# Designing a nanobody against a LytTR-type domain from Vagococcus, one variant at a time

The target is the HTH LytTR-type domain-containing protein from Vagococcus.

Target sequence: MNTYVKVNNHISNATIHFLKNHLYITSHQGYFKGQTISLKCQDIYYVTSTSVFGGKQICFSYENTYYTLYTQGLGMADYFERHLGL

Starting nanobody sequence: QVQLVESGGGSVQAGGSLRLSCAASGVTSRIYYMGWFRQAPGKQREFVAAINVNLGWTYYADSVKGRFTITRDNAKNTMYLQMDSLKPEDTAVYYCNALARTASGNSAEYWGQGTQVTVSS

Every structure here is a computed model, and whether a change helps or hurts binding is likewise a computed prediction that no experiment has checked. Residues are numbered sequentially along each chain as shown, not by an antibody numbering scheme.

1. The first variant is N106Q/E109W, both in CDR3 of the binder. In the starting design, the side chain of Asn106 hydrogen-bonds to the target's Ser51, at both its side chain and its backbone, while Glu109 hydrogen-bonds to the target's Tyr46. The double mutation is predicted to impair binding severely, and the incumbent stays. The model finds no reliable placement for either new side chain. Gln106 keeps the amide but is longer, and Trp109 trades a charge for bulk; either could be at fault.

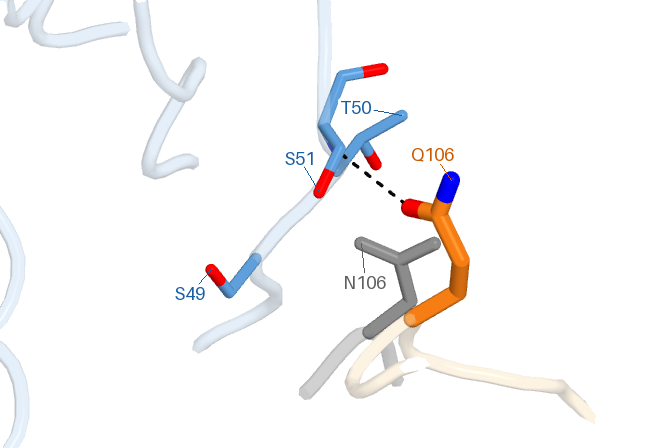
Binder mutation N106Q (old side chain gray, new one orange) near target residues Ser49, Thr50 and Ser51 (blue). In every panel, a dashed line is a polar contact in that particular model; the text follows the consensus of the predictions, so the two can differ.

2. Y32S changes a CDR1 tyrosine whose side chain hydrogen-bonds to the backbone of the target's Val47 and whose ring rests against the target's Leu86. The modelled interface deteriorates drastically, so Tyr32 is kept. Ser32 cannot be positioned with confidence. Serine still has a hydroxyl, but it is much shorter and has no ring to cover Leu86, which probably explains the loss.

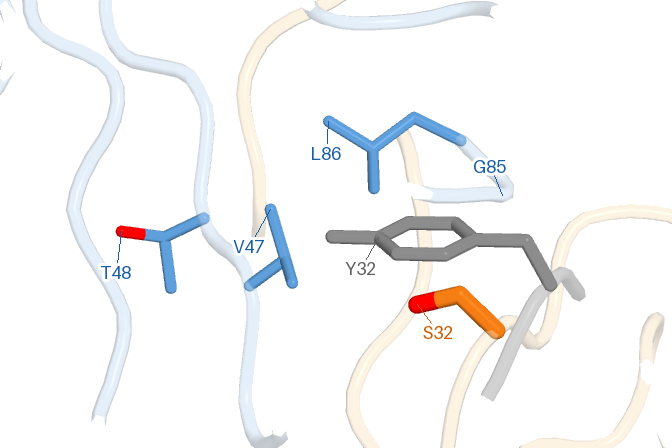
Binder mutation Y32S near target residues Val47, Thr48, Gly85 and Leu86.

3. Y33V/N97W/G105Y touches two loops. Tyr33, in CDR1, lies against the target's Tyr45 and Tyr46 and hydrogen-bonds through its side chain to the backbone of Tyr46. Asn97, in CDR3, both contacts Tyr46 and hydrogen-bonds to it. Gly105, also in CDR3, uses its own backbone to hydrogen-bond to the target's Lys56. Together, the three mutations are predicted to destabilize the complex greatly, and none is carried forward. No new contacts can be read with any trust. Two of the changes add large aromatic side chains and one removes an aromatic, but this variant cannot say which matters most.

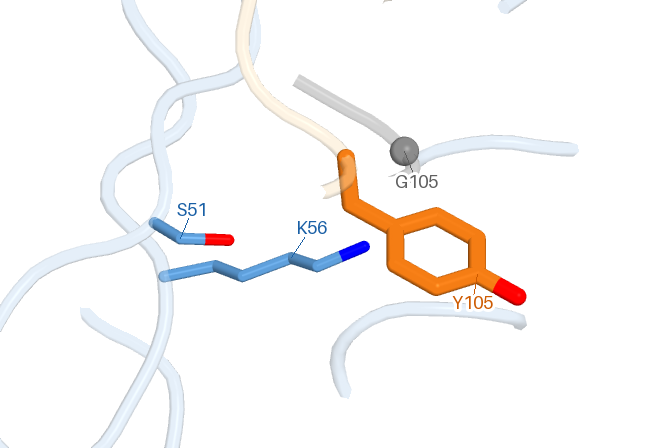
Binder mutation G105Y near target residues Ser51 and Lys56.

4. Y33D returns to Tyr33 alone, with its contacts to the target's Tyr45 and Tyr46. It is expected to reduce affinity by a wide margin, and the incumbent is unchanged. Asp33 has no dependable position in the model. The likely problem is that a small, charged side chain replaces an aromatic one facing two target tyrosines.

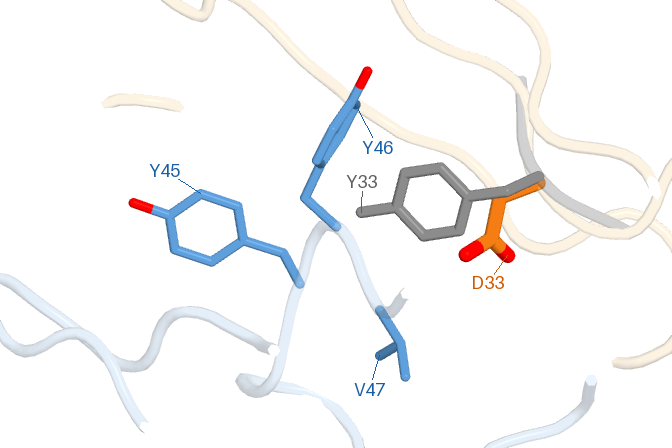
Binder mutation Y33D, laid onto the earlier design's pose, near target residues Tyr45, Tyr46 and Val47.

5. N54F/T58S moves to CDR2. The side chain of Asn54 hydrogen-bonds to the backbone of the target's Gly85, whereas Thr58 only grazes the target's Gln42. The pair is predicted to impair binding badly, and both original residues stay. Neither replacement is placed convincingly. Threonine to serine is a mild change, so Phe54 is the likelier culprit: it puts a bulky, greasy ring where a small polar side chain had been. The two mutations were not tested apart.

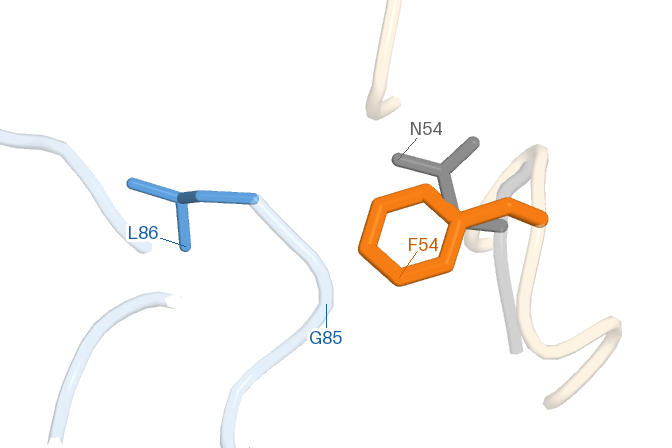
Binder mutation N54F, laid onto the earlier design's pose, near target residues Gly85 and Leu86.

6. Y59L replaces a CDR2 tyrosine that lies against the target's Asp43 and Tyr45. The modelled interface deteriorates heavily, and Tyr59 remains. The position of Leu59 is too uncertain to interpret. One plausible reason is that leucine sets a bulky, greasy side chain with no hydroxyl beside the charged Asp43.

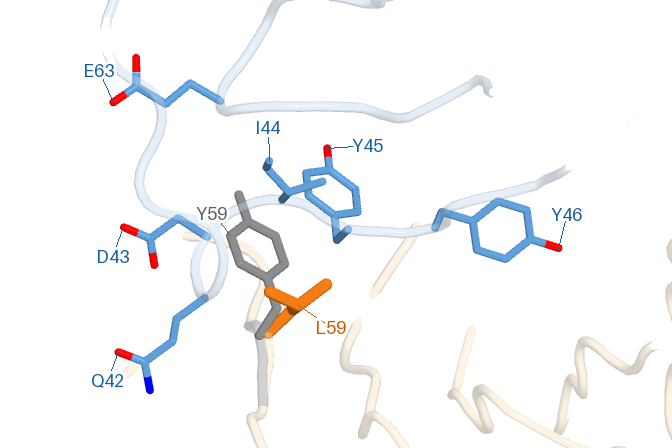
Binder mutation Y59L, laid onto the earlier design's pose, near target residues Gln42, Asp43, Ile44, Tyr45, Tyr46 and Glu63.

7. W57Y exchanges one CDR2 aromatic for another. Trp57 covers the target's Cys41 and Gln42. Predicted binding is essentially unchanged, so the incumbent keeps its tryptophan. Tyr57 touches the same two target residues, which suggests that an aromatic ring of either size can do this job.

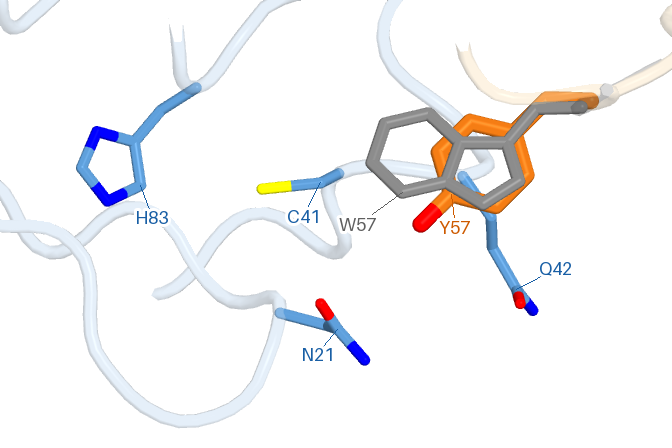
Binder mutation W57Y near target residues Asn21, Cys41, Gln42 and His83.

8. S107R alters a CDR3 serine that sits close against the target's Thr48. Ser107 also hydrogen-bonds to the backbone of Ser49 twice over, once from its side chain and once from its own backbone. The mutation is predicted to destabilize the complex strongly, and it is dropped. Arg107 does not settle into a credible position. A long, charged side chain probably does not fit where a small one sat so closely.

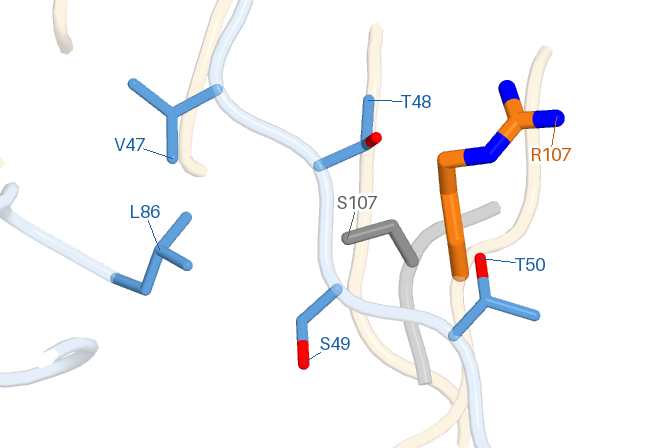
Binder mutation S107R near target residues Val47, Thr48, Ser49, Thr50 and Leu86.

9. N106D makes a subtle change in CDR3, turning an amide into a carboxylate of nearly the same size. Asn106 hydrogen-bonds to the side chain and backbone of the target's Ser51. This time the modelled interface improves plainly, and N106D joins the incumbent. Asp106 keeps both hydrogen bonds and also rests against Thr50 and Ser51. That closer contact may contribute, though it is a small difference on which to hang the whole gain.

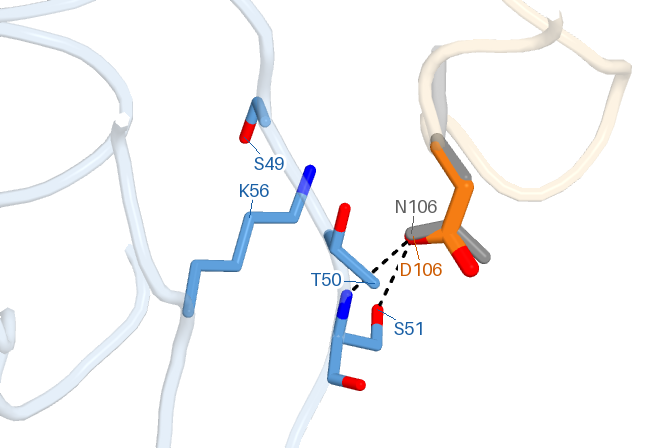
Binder mutation N106D near target residues Ser49, Thr50, Ser51 and Lys56.

10. W57Q/L99W pairs a CDR2 change with one in CDR3. Trp57 covers the target's Cys41 and Gln42, and Leu99 sits against Tyr46 and Thr48. The variant is expected to reduce affinity greatly, so neither mutation is kept. Gln57 retains only Gln42, while Trp99 still reaches Tyr46 and Thr48. Around them, the binder's Asn97 loses its contact and hydrogen bond with Tyr46, Phe47 shifts from Tyr45 to Tyr46, and Tyr32 gains Val47. The larger Trp99 may crowd its surroundings, but the loss of the aromatic at 57 could matter as much.

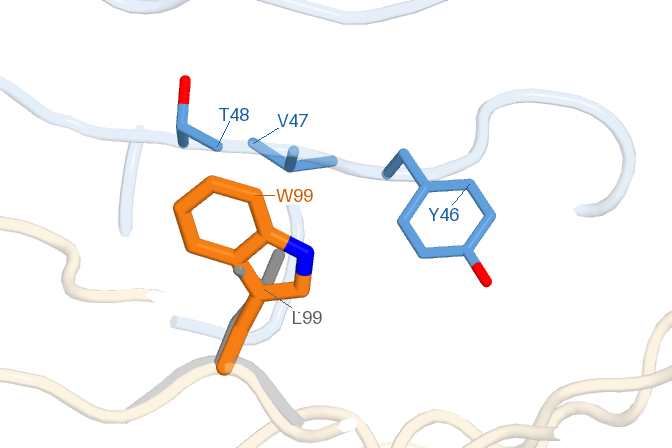
Binder mutation L99W near target residues Tyr46, Val47 and Thr48.

11. V53L/N97L makes two positions greasier or larger. Val53, in CDR2, has no lasting contact with the target; Asn97, in CDR3, touches Tyr46 and hydrogen-bonds to it. The pair is predicted to improve binding clearly, and both mutations are carried forward. Leu97 gives up the hydrogen bond but still lies against Tyr46, while the binder's Tyr33 loses its contact with Tyr45. A greasy side chain may simply suit the tyrosine ring better than an amide does. Leu53 still makes no steady contact, so its share is unclear.

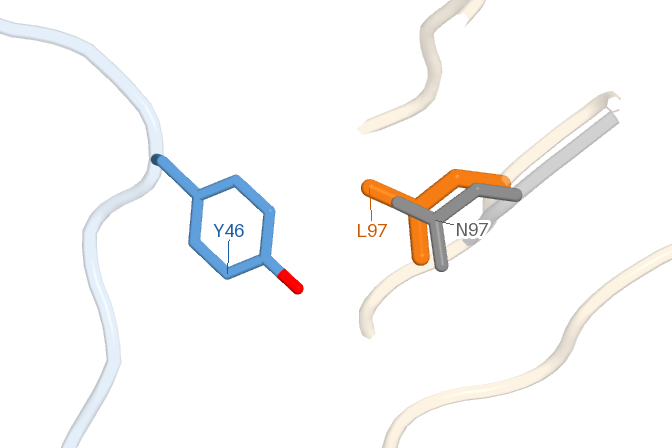
Binder mutation N97L near target residue Tyr46.

12. D106P tests the newer aspartate, which hydrogen-bonds to the target's Ser51 and touches Thr50. The modelled interface deteriorates severely, and Asp106 stays. Pro106 keeps only the contact with Thr50. Next to it, the backbone of the binder's Gly105 loses its hydrogen bond to Lys56, while that of Ser104 gains one to Ser51. Proline's rigid ring probably disturbs the path of the loop.

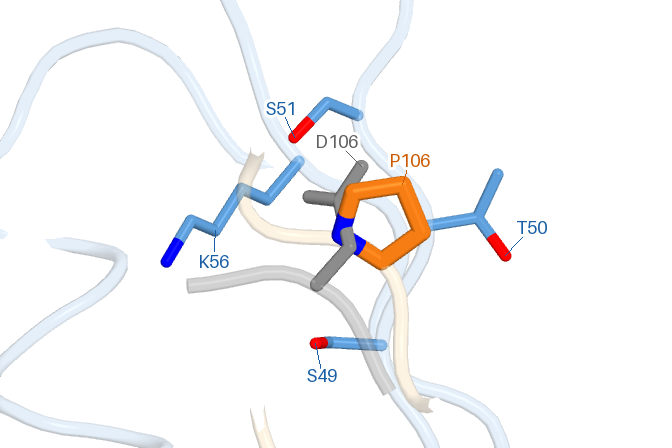
Binder mutation D106P near target residues Ser49, Thr50, Ser51 and Lys56.

13. R101S/D106K/S107M changes three CDR3 residues at once. Arg101 forms a salt bridge with the target's Glu81 and lies against Leu86, although it also sits near the like-charged Lys56. Asp106 bonds to Ser51, and Ser107 to the backbone of Ser49. The variant is predicted to impair binding very strongly, and the incumbent holds. The new side chains have no trustworthy positions. Ser101 cannot form the salt bridge, Lys106 reverses a charge and Met107 is much bulkier than serine; the combination does not separate these effects.

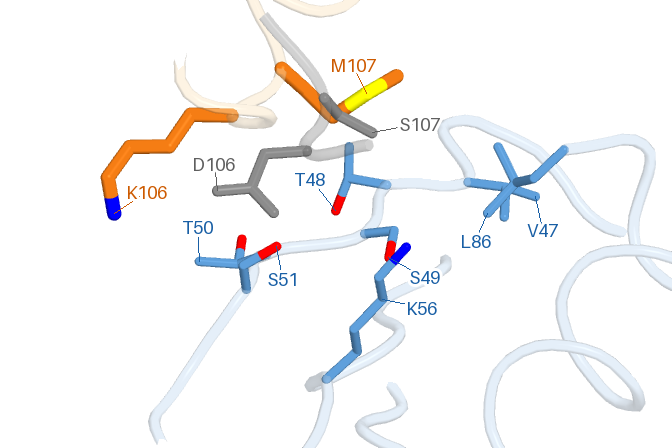
Binder mutations S107M and D106K near target residues Val47, Thr48, Ser49, Thr50, Ser51, Lys56 and Leu86.

14. Y32L/N52Y/L55I spans CDR1 and CDR2. Tyr32 hydrogen-bonds to the backbone of the target's Val47 and covers Leu86, Asn52 hydrogen-bonds to the backbone of Leu84, and Leu55 nestles against Leu84 and Gly85. The complex is predicted to be greatly destabilized, and all three mutations are discarded. The model offers no firm placement for them. Leu32 cannot make the tyrosine's hydrogen bond, and Tyr52 is far larger than asparagine. Leucine to isoleucine is the gentlest change, but its effect is not isolated.

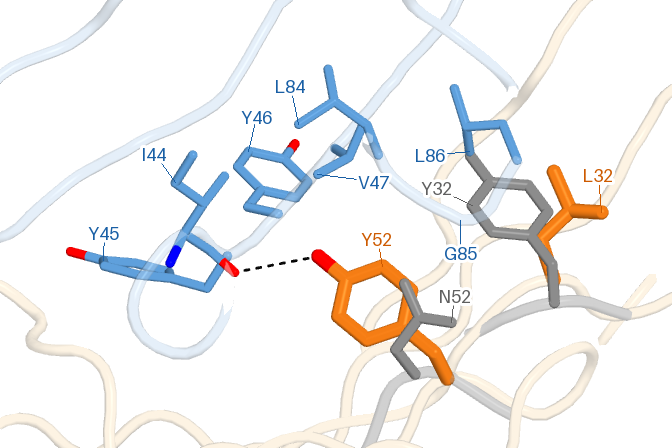
Binder mutations N52Y and Y32L near target residues Ile44, Tyr45, Tyr46, Val47, Leu84, Gly85 and Leu86.

15. N54R/W57Y/Y59A reworks CDR2. Asn54 hydrogen-bonds to the backbone of the target's Gly85, Trp57 covers Asn21, Cys41 and Gln42, and Tyr59 lies against Asp43 and Tyr45. The combination is expected to enhance affinity plainly, and all three mutations enter the incumbent. Arg54 loses the hydrogen bond but spreads over Gly85 and Leu86. Tyr57 hydrogen-bonds to Asn21 while still covering Cys41 and Gln42, and Ala59 makes only fleeting contact. Elsewhere, the binder's Tyr33 regains Tyr45, Asn52 touches Gly85 and Leu99 touches Thr48. Since W57Y was neutral alone in an earlier background, the gain may depend on the other changes or on the combination.

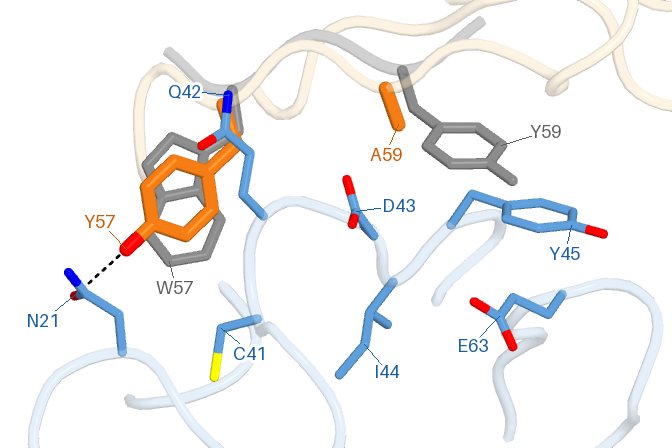
Binder mutations W57Y and Y59A near target residues Asn21, Cys41, Gln42, Asp43, Ile44, Tyr45 and Glu63.

16. R54T/L55S shortens two neighbours in CDR2. Arg54 covers the target's Gly85 and Leu86, and Leu55 sits against Leu84 and Gly85. Predicted binding falls steeply, and the incumbent keeps both residues. Neither new side chain has a believable position. Both are smaller and probably cover too little of this greasy patch, though their separate effects are unknown.

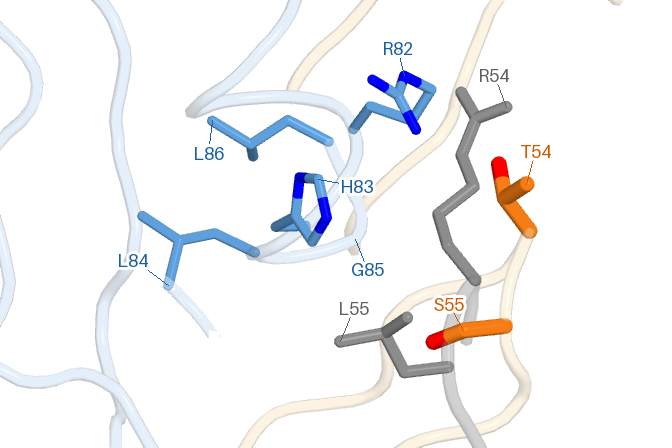
Binder mutations L55S and R54T near target residues Arg82, His83, Leu84, Gly85 and Leu86.

17. D106G strips the side chain from Asp106, and with it the hydrogen bonds to the target's Ser51. The predicted change in binding is negligible, so Asp106 is retained. Gly106 makes only slight contact with Ser49. The lost contacts would suggest a penalty, and nothing in the model explains its absence; those bonds may be worth less than they appear.

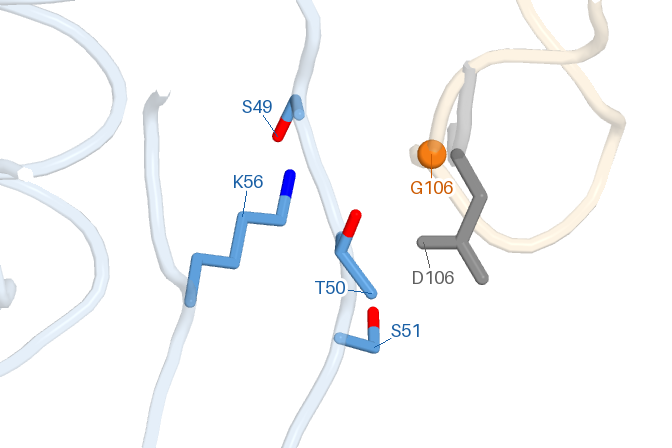
Binder mutation D106G near target residues Ser49, Thr50, Ser51 and Lys56.

18. A59L/L97E changes CDR2 and CDR3 together. Ala59 has only passing contact with the target, while Leu97 lies against Tyr46. The variant is predicted to impair binding profoundly, and it is rejected. The whole binder shifts: Leu59 now meets the target's Tyr4 and Tyr70, and Glu97 hydrogen-bonds to Tyr4 and Asn13. The binder's Phe37 loses Tyr46, Asn52 loses Gly85, and Asp106 no longer sits against Ser51. A charged glutamate is probably a poor substitute for leucine against Tyr46, but Leu59 may share the blame.

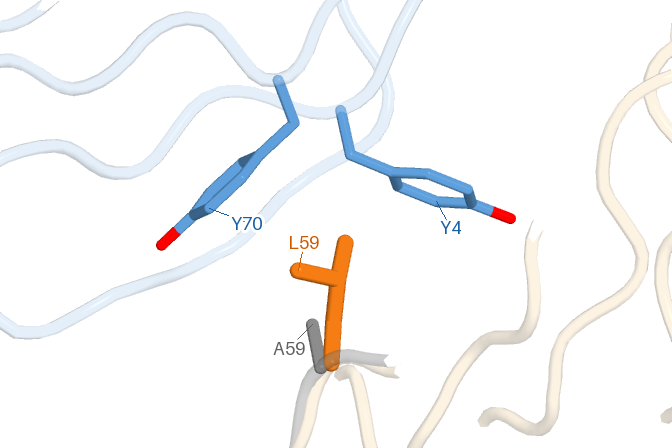
Binder mutation A59L, with the old binder laid onto the new pose, near target residues Tyr4 and Tyr70.

19. Y33V tests the CDR1 tyrosine by itself in the current background, where it touches the target's Tyr45 and Tyr46 and hydrogen-bonds to the backbone of Tyr46. The modelled interface deteriorates dramatically, and Tyr33 stays. Val33 is not placed reliably. Valine is greasy but has neither the ring nor the hydroxyl, so greasiness alone does not seem to be enough here.

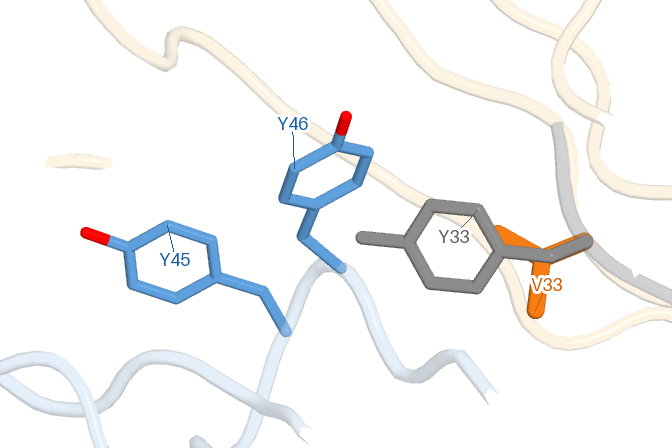
Binder mutation Y33V, laid onto the earlier design's pose, near target residues Tyr45 and Tyr46.

The best design overall is the incumbent from variant 15. It carries V53L/N54R/W57Y/Y59A/N97L/N106D relative to the start and is predicted to bind far more strongly.

Best design sequence: QVQLVESGGGSVQAGGSLRLSCAASGVTSRIYYMGWFRQAPGKQREFVAAINLRLGYTAYADSVKGRFTITRDNAKNTMYLQMDSLKPEDTAVYYCLALARTASGDSAEYWGQGTQVTVSS

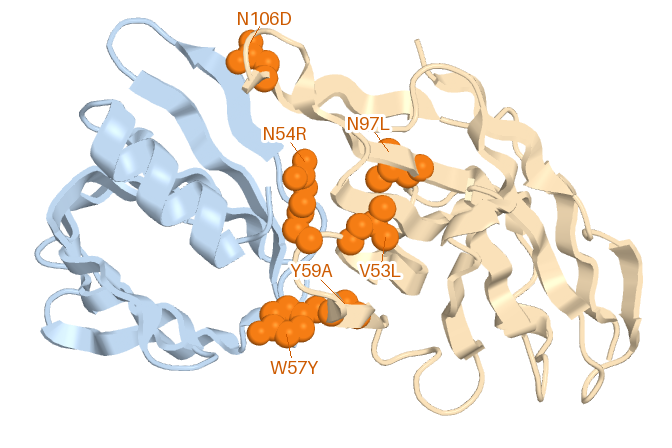
The whole final complex, with the target in pale blue, the binder in pale orange and the side chains that differ from the start shown as orange spheres.

What does this target want from a binder? The predictions favor an aromatic anchor with a hydroxyl at position 33, facing the target's Tyr45 and Tyr46: aspartate and valine each fail there alone. Tyrosine also looks important at 32, where it reaches Val47 and Leu86. Serine fails alone, and leucine fails in a combination.

In CDR2, the predictions favor an aromatic at 57 over Cys41 and Gln42, with tryptophan and tyrosine about equal when swapped alone. Leucine at 55 and a long arginine at 54 suit the patch around Leu84, Gly85 and Leu86, although the evidence for each comes from combined changes. At 59, leucine is best avoided, while alanine is tolerated within a successful combination.

In CDR3, a greasy, uncharged side chain at 97 appears to suit Tyr46, with the caveat that it was always tested alongside other changes. Position 107 should stay small beside Thr48 and Ser49. Arginine at 101 is worth keeping for its salt bridge to Glu81, though its loss was never tested alone. At 106, aspartate is predicted to be better than asparagine and glycine about equal to aspartate, so the hydrogen bonds to Ser51 may be optional. Proline there should be avoided.